User: My target is an acyl carrier protein from Streptomyces: MATTRRETLEDLIHWRRDLPELRAALRRHTGPATVTFTRSHAAAALERTIAGLAIPSQLAAWTQAVHFEEDVDINDNDLDLLTQFLLELSTPELFTPVTLATCQHWLVRLRSTLDG
My starting nanobody is: QVQLVESGGGLVQAGGSLRLSCAASGRTYLIEMVGWFRQAPGKEREIVGAILITNGRTYYADSVRGRVTISRDYAQNTVYLQMNSLKPEDTAVYYCAAVTLDDDGDDDYNEIEVYWGQGTQVTVSS

Predicted starting complex, target first:
């Protein structure tokens, strides 16, 4: 079944498919499209990893695909927080390894700033 | 395949300003992000800020927010860190880092490489 670029970008930020499938589809669908990355998308990915439905290395790779995708915008209200999230988890070589503790720390941060 | 050279460090009075440069050479077209980091004596290296090349989005650490600006000059393959209202706490060795992606189209992951400059000392006197 054919998938539009926008639909593929939505599947990416919601992590609805395996990353290799998403990357192949994004290469096929090159038209203009934009989606918005939100706090809910970040929290869901962390929860999936904490629950054992993904491992930390898969989270890092997924975050990398989101971070370096020019057609993914970041929600304005959480711009700094989500930019830091994407930066730290996509390039652990620059920061610290992505672990379950990293996931729990970030989930706490994401939840604690929702009230602000 | 990417080389980075920082410059612009030195001694400056508190409240002063300094502009650091990160000049890139080699396969610069692969650079997706440039970050500025610093390491003070006895402390771990920390991010100062970053710029994504593809969309120009910038990030600044809370400790420097409002006092620094990252900009780029495509013609010279150079990224700048403008630092204002400098404090003694800003004293550190400052490094730039470049993140490259080499997407060959078949891998589950892009080939990510990180390149570091040699660092430039910034000293802020009280």
């Amino acid at each position: 079944m054919a998938t539009t670029r926008r639909e593929t970008l939505e599947d990416l930020i919601h992590w609805r498919r395996d990353l290799p499938e998403l990357r192949a589809a994004l290469r096929r669908h090159t038209g203009p499209a934009t989606v918005t990355f939100t706090r809910s998308h970040a929290a869901a990915a962390l929860e999936r990893t904490i629950a054992g439905l993904a491992i930390p290395s898969q989270l890092a790779a997924w975050t990398q695909a989101v971070h370096f995708e020019e057609d993914v915008d970041i929600n304005d209200n959480d711009l700094d927080l989500l930019t830091q999230f994407l930066l730290e988890l996509s390039t652990p070589e620059l920061f610290t390894p992505v672990t379950l503790a990293t996931c729990q720390h970030w989930l706490v941060r994401l939840r604690s700033t929702l009230d602000g | 395949q990417v080389q980075l050279v920082e410059s612009g460090g030195g001694l400056v009075q508190a409240g002063g300003s300094l502009r650091l440069s990160c000049a890139a050479s080699g396969r610069t077209y692969l650079i997706e992000m440039v970050g500025w980091f610093r390491q003070a004596p006895g402390k771990e290296r920390e991010i100062v800020g970053a710029i994504l090349i593809t969309n120009g989005r910038t990030y600044y650490a809370d400790s420097v927010r409002g006092r620094v600006t990252i900009s780029r000059d495509y013609a010279q393959n150079t990224v700048y860190l403008q630092m204002n209202s400098l404090k003694p706490e800003d004293t550190a060795v400052y490094y730039c880092a470049a993140v490259t992606l080499d997407d060959d189209g078949d891998d589950d992951y892009n080939e990510i490489e990180v390149y570091w400059g040699q660092g430039t000392q910034v000293t802020v006197s009280s």
How does it sit?

Reply: With each chain numbered sequentially, CDR1 meets target Phe68 and Leu87, and CDR2 lies against target His67, Ile74, Thr83, Gln84 and Leu87. CDR3 reaches from target Pro20 to Leu94, while the framework covers target Leu94 and Phe95 and salt-bridges to Asp80. All structures and outcomes here are computed, with none measured in an assay.

User: Binder Tyr59 contacts target Thr83, Gln84 and Leu87. Tyr109 meets target Ala61, Val114 meets target Leu94, and Asp107 has no steady partner. Where does Y59N/D107E/Y109Q/V114F stand against the start?

Reply: Far behind in predicted binding. Asn59 keeps only target Thr83, Gln109 leaves target Ala61, and Glu107 hardly engages, though Phe114 adds target Thr91 and Glu93. Losing the tyrosines' packing may be the cost, but no mutation is isolated.

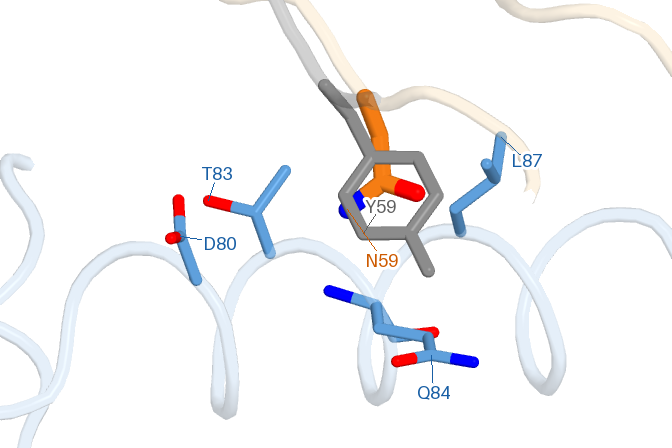
Y59N by target Asp80, Thr83, Gln84 and Leu87, with the old side chain gray, the new orange and the target blue. Only one of the repeated predictions is pictured each time, with dashes for its possible hydrogen bonds; the text goes by what most predictions agree on, which may be fewer bonds.

User: Binder Asn110 grazes target Arg23. Will the target be bound less tightly after N110A?

Reply: No, about as tightly, the prediction says. Alanine only brushes target Arg23 and Gln64, so little seems at stake.

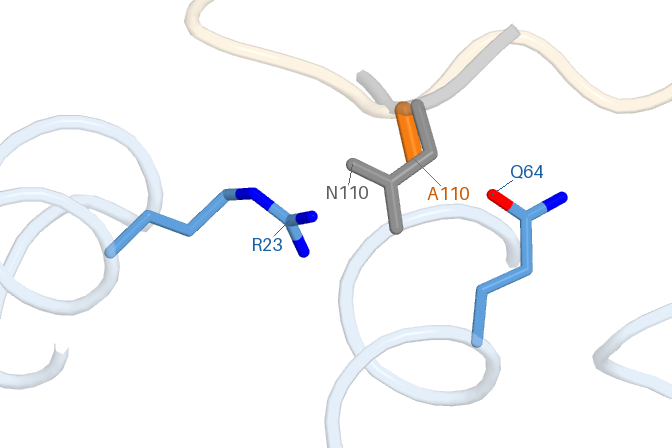
N110A near target Arg23 and Gln64.

User: Binder Thr54 just reaches target Glu70. What is the net effect of T54G?

Reply: A predicted gain, making this the running best. Glycine touches target Glu70 just as faintly, so contacts don't explain it; perhaps it lets CDR2 bend more comfortably.

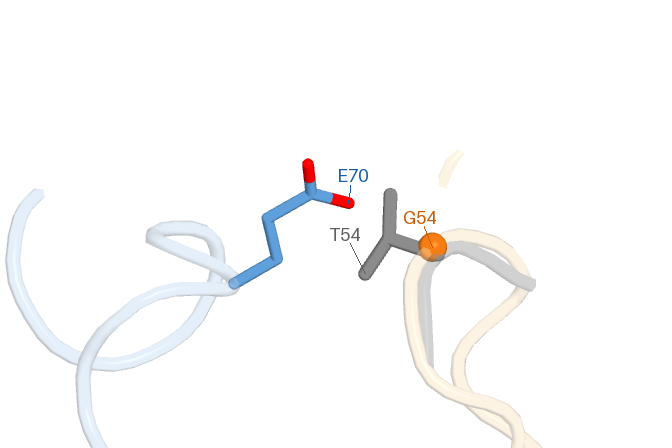
T54G beside target Glu70.

User: Binder Arg57 rests on target Ile74. Does the R57A mutant bind less well than the running best?

Reply: Yes, far less well in the model. Alanine makes no lasting contact, presumably being too short to reach the hydrophobic surface that arginine's long chain covers.

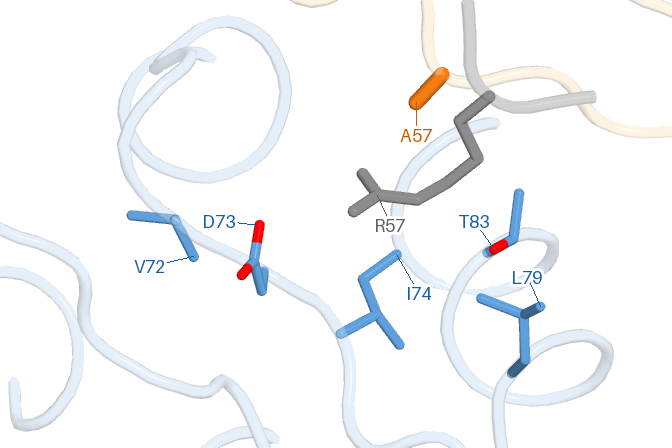
R57A with target Val72, Ile74, Leu79 and Thr83.

User: Binder Glu32 meets target Phe68, and Val114 target Leu94. Gly105 skims target Arg27, and Asp108 target Pro20 and Arg23. What does E32K/G105E/D108Y/V114I do to the complex?

Reply: It is predicted to strengthen it, and becomes the running best. Lys32 stays on target Phe68, Tyr108 lies against target Pro20, Ile114 adds target Glu93, and Glu105 has no steady partner. Extra packing may help, but the credit can't be divided.

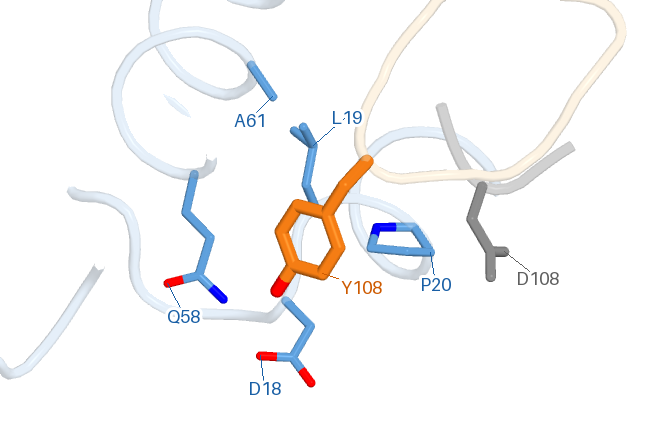
D108Y near target Leu19, Pro20, Gln58 and Ala61, with the old binder laid onto the new pose.

User: Binder Met33 touches target His67, Phe68 and Leu87, while Leu101 now has no steady contact. Is M33Q/L101E going to bind worse?

Reply: No, better by prediction, so it takes over as the running best. Gln33 hydrogen-bonds to target His67, and Glu101 to target Gln64. Binder Asp103 and Glu105 also form salt bridges with target Arg27, suggesting that an acidic CDR3 suits this basic patch.

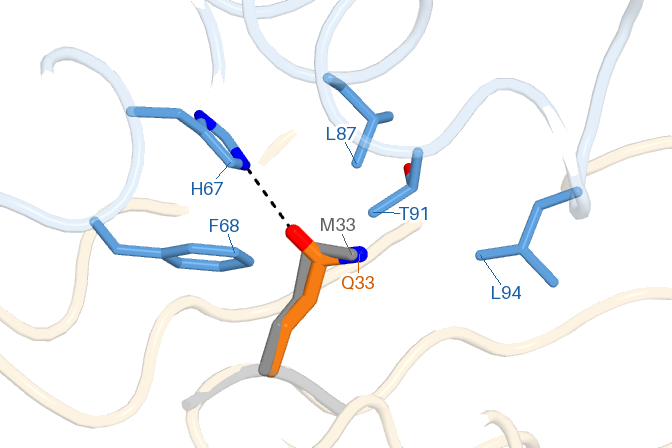
M33Q among target His67, Phe68 and Leu87.

User: Binder Tyr108 now covers target Leu19, Pro20, Gln58 and Ala61, with a backbone hydrogen bond to Arg23. Where does Y108D stand?

Reply: Level with the running best in predicted binding. Aspartate keeps only target Pro20, and binder Tyr109 shifts from target Ser57 toward that proline. The loop may be rearranging to compensate.

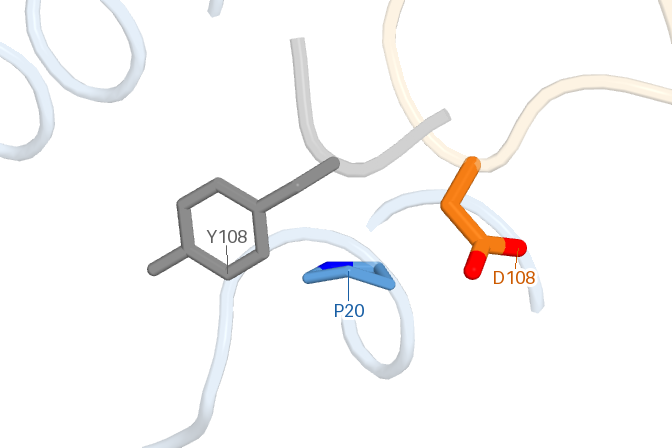
Y108D at target Pro20, with the old binder laid onto the new pose.

User: Starting from that same well-packed tyrosine, will the target be bound less tightly after Y108F?

Reply: No, the computed binding is about equal. Phenylalanine also retains just target Pro20, while binder Glu101 trades target Gln64 for a salt bridge with Arg23. The hydroxyl looks dispensable.

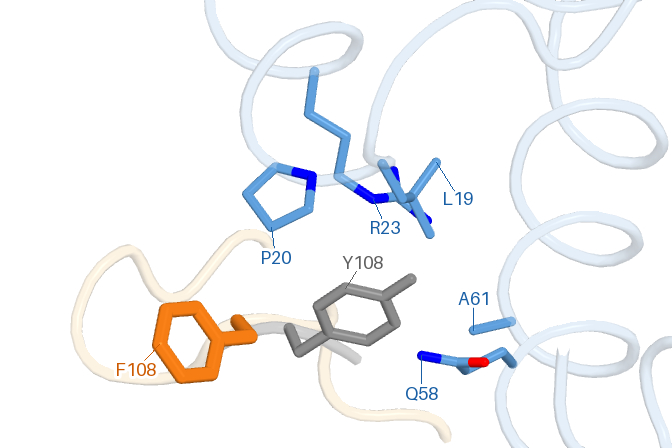
Y108F among target Leu19, Pro20, Arg23, Gln58 and Ala61.

User: Binder Gln33 bonds to target His67, and Gly54 grazes target Glu70. Arg57 spans target Ile74, Leu79 and Thr83, and Asp103 pairs with target Arg27. What is the net effect of Q33Y/G54V/R57P/D103S?

Reply: A predicted loss. Tyr33 packs widely and hydrogen-bonds to target Thr91, Val54 meets target Glu70, and Pro57 keeps arginine's partners. However, the salt bridges to target Arg27 vanish, which may hurt, as may a stiffer CDR2.

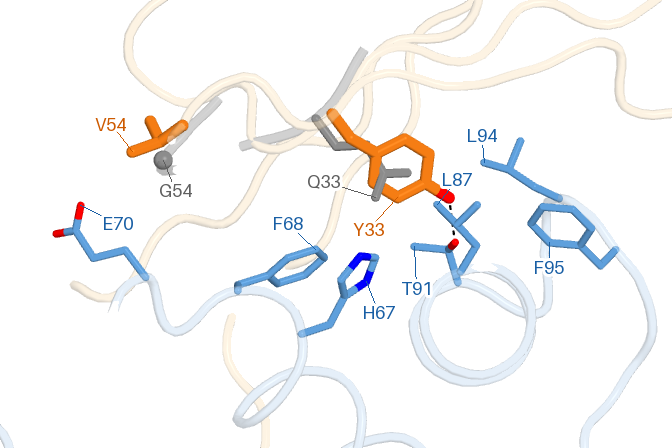
Q33Y and G54V with target His67, Phe68, Glu70, Leu87 and Thr91.

User: Back at binder Tyr108, on the patch around target Pro20, does Y108A bind less well?

Reply: No, it is expected to bind just as well. Alanine still touches target Pro20, and binder Glu101 again pairs with target Arg23. Evidently the ring is optional too, for all its contacts.

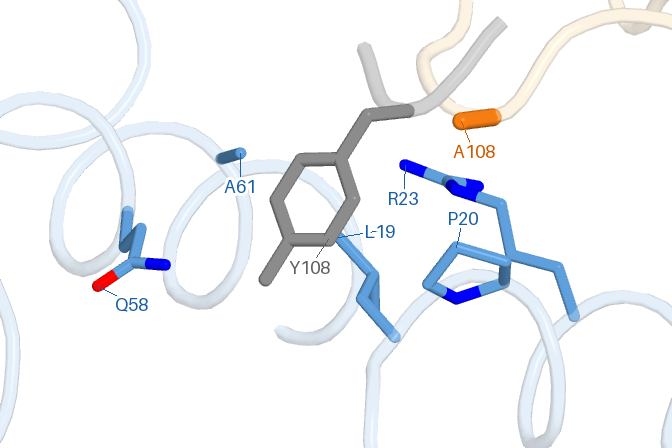
Y108A with target Leu19, Pro20, Arg23, Gln58 and Ala61.

User: Binder Gly54, Arg57 and Tyr59 face target Glu70, Ile74 and Gln84 respectively, and Tyr108 faces target Pro20. What does G54Y/R57K/Y59W/Y108F do to the complex?

Reply: It weakens it in the prediction. Tyr54 leans on target Glu70, and Trp59 adds a hydrogen bond to target Asp80's backbone, but Lys57 loses hold. Y108F alone is neutral, so CDR2 is the likelier cause; a positive charge at 57 may not suffice.

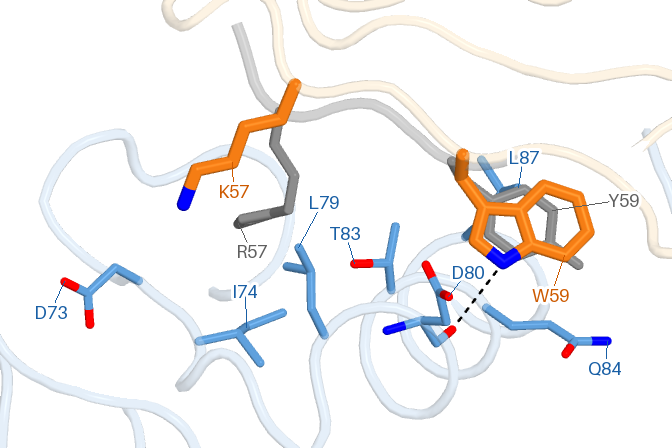
Y59W and R57K near target Ile74, Leu79, Asp80, Thr83, Gln84 and Leu87.

User: Binder Leu52 sits on target His67, and Ala97 brushes target Leu94. Arg57 and Tyr108 cover target Ile74 and Pro20 as before. Is L52F/R57D/A97G/Y108F going to bind worse?

Reply: Yes, much worse as modelled. Phe52 adds target Thr83 and Phe108 reaches target Ala24, but Asp57 and Gly97 lose contact. A short acid suits the hydrophobic spot at 57 poorly, so that mutation is a likely contributor, echoing R57A.

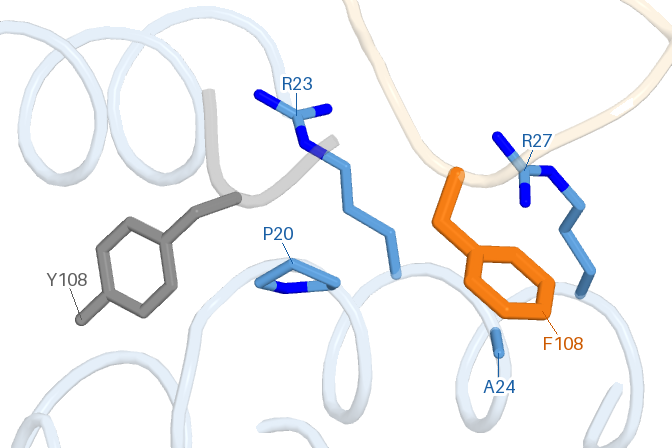
Y108F by target Pro20, Arg23, Ala24 and Arg27, with the old binder laid onto the new pose.

User: Binder Ala50 lightly touches target Leu87. Where does A50S stand?

Reply: Even with the running best, by prediction. Serine's contact is equally faint. Binder Glu101 loses its hydrogen bond to target Gln64, which therefore seems inessential.

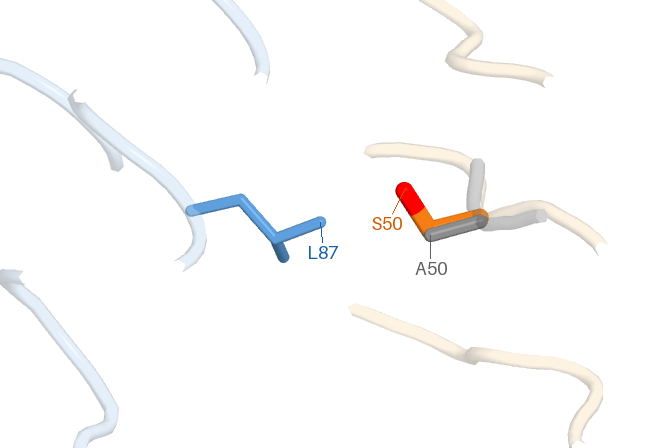
A50S next to target Leu87.

User: Binder Lys32 rests against target Phe68, and Asn55 against target Glu70. Will the target be bound less tightly after K32A/N55T?

Reply: No, predicted binding holds. Ala32 and Thr55 keep those partners, so lysine's charge seems unnecessary. Binder Glu105 also lets go of target Arg27 at no apparent cost.

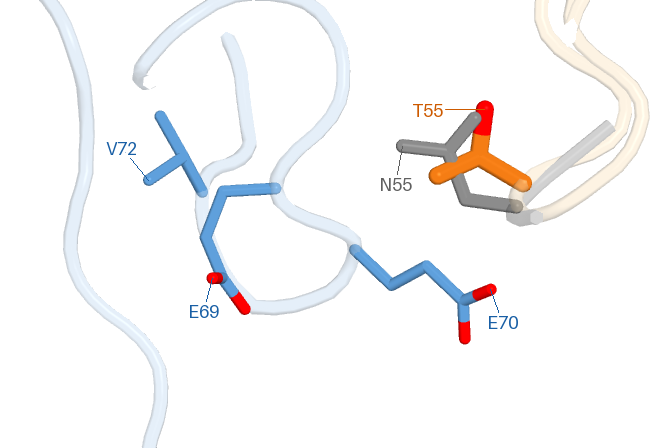
N55T near target Glu69, Glu70 and Val72.

User: Binder Gln33 contacts target His67 and Phe68, and Ile112 meets target Gln64. What is the net effect of Q33M/I112L?

Reply: None is predicted. Leu112 stays on target Gln64, while Met33 gives up the hydrogen bond and regains target Leu87, perhaps an even trade. This hints that L101E matters more in the earlier gain, though it is never tried alone.

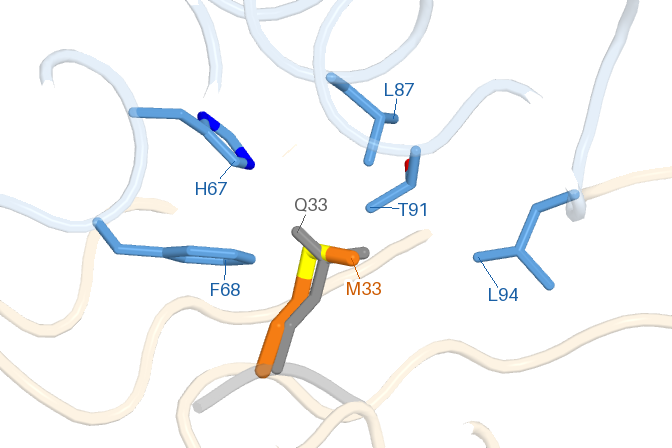
Q33M with target His67, Phe68 and Leu87.

User: Binder Tyr59 lies across target Thr83, Gln84 and Leu87. Does Y59F bind less well?

Reply: No, about as well in the model. Phenylalanine drops target Thr83 but keeps Gln84 and Leu87, suggesting that the ring matters more than the hydroxyl.

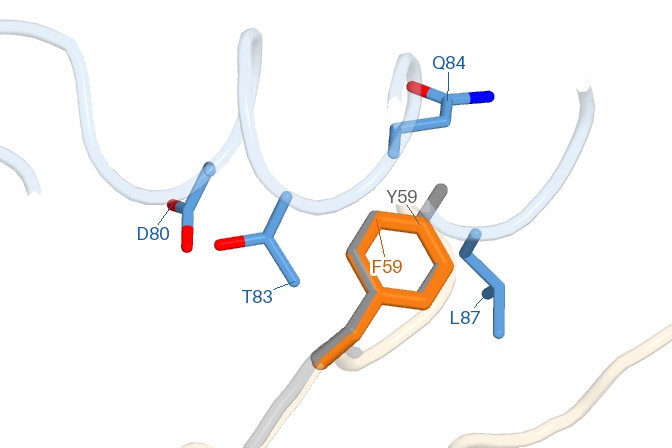
Y59F by target Asp80, Thr83, Gln84 and Leu87.

User: With binder Tyr59 on that same helix and Ile114 on target Leu94, what does Y59K/I114V do to the complex?

Reply: It lowers its predicted strength. Lys59 gains a salt bridge to target Asp80 and a hydrogen bond to Gln84, but leaves Leu87. Val114 still touches target Leu94. The polar bonds may not repay the lost ring, although the smaller valine could contribute.

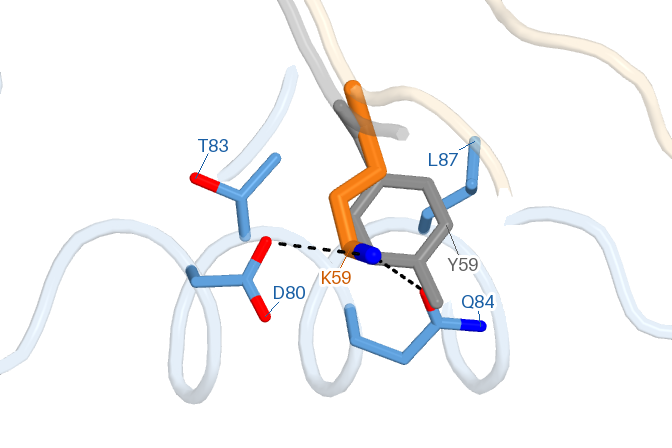
Y59K with target Asp80, Thr83, Gln84 and Leu87.

User: Which design comes out best overall?

Reply: The one carrying E32K/M33Q/T54G/L101E/G105E/D108Y/V114I, predicted to bind far better than the start, with a confidently modelled interface.
Its sequence is: QVQLVESGGGLVQAGGSLRLSCAASGRTYLIKQVGWFRQAPGKEREIVGAILIGNGRTYYADSVRGRVTISRDYAQNTVYLQMNSLKPEDTAVYYCAAVTEDDDEDDYYNEIEIYWGQGTQVTVSS

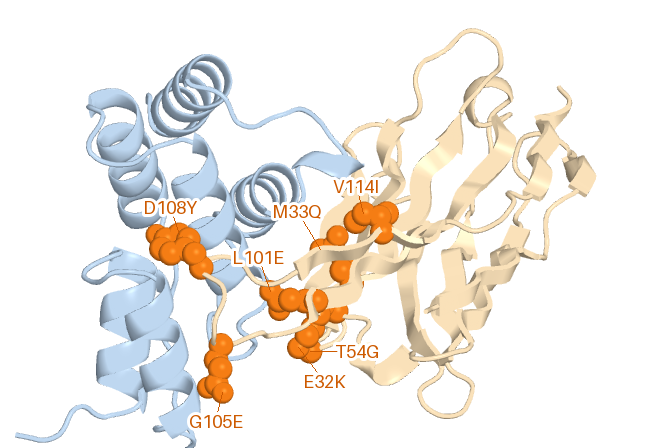
The whole final complex, with the target pale blue, the binder pale orange and side chains that differ from the start as orange spheres.

User: What does this target want from a binder?

Reply: The predictions most clearly favor arginine at binder position 57, lying over target Ile74, Leu79 and Thr83. They also favor tyrosine or phenylalanine at 59 against target Gln84 and Leu87, and glycine at 54.

Acidic residues at binder 101, 103 and 105 appear to suit the region around target Arg23 and Arg27, and isoleucine at 114 suits target Leu94, although this evidence comes from combined mutations. Binder Phe37, Ile47 and Trp116 cover target Leu94 and Phe95 but go untested. Binder positions 32, 50, 55, 108, 110 and 112 tolerate the substitutions tried, and 33 accepts glutamine or methionine.

Avoid replacing binder Arg57, since every mutant that does so falls in predicted binding, and be wary of trading the ring at 59 for a polar side chain. Extra contacts alone are a poor guide: several mutants gain them and still fall behind.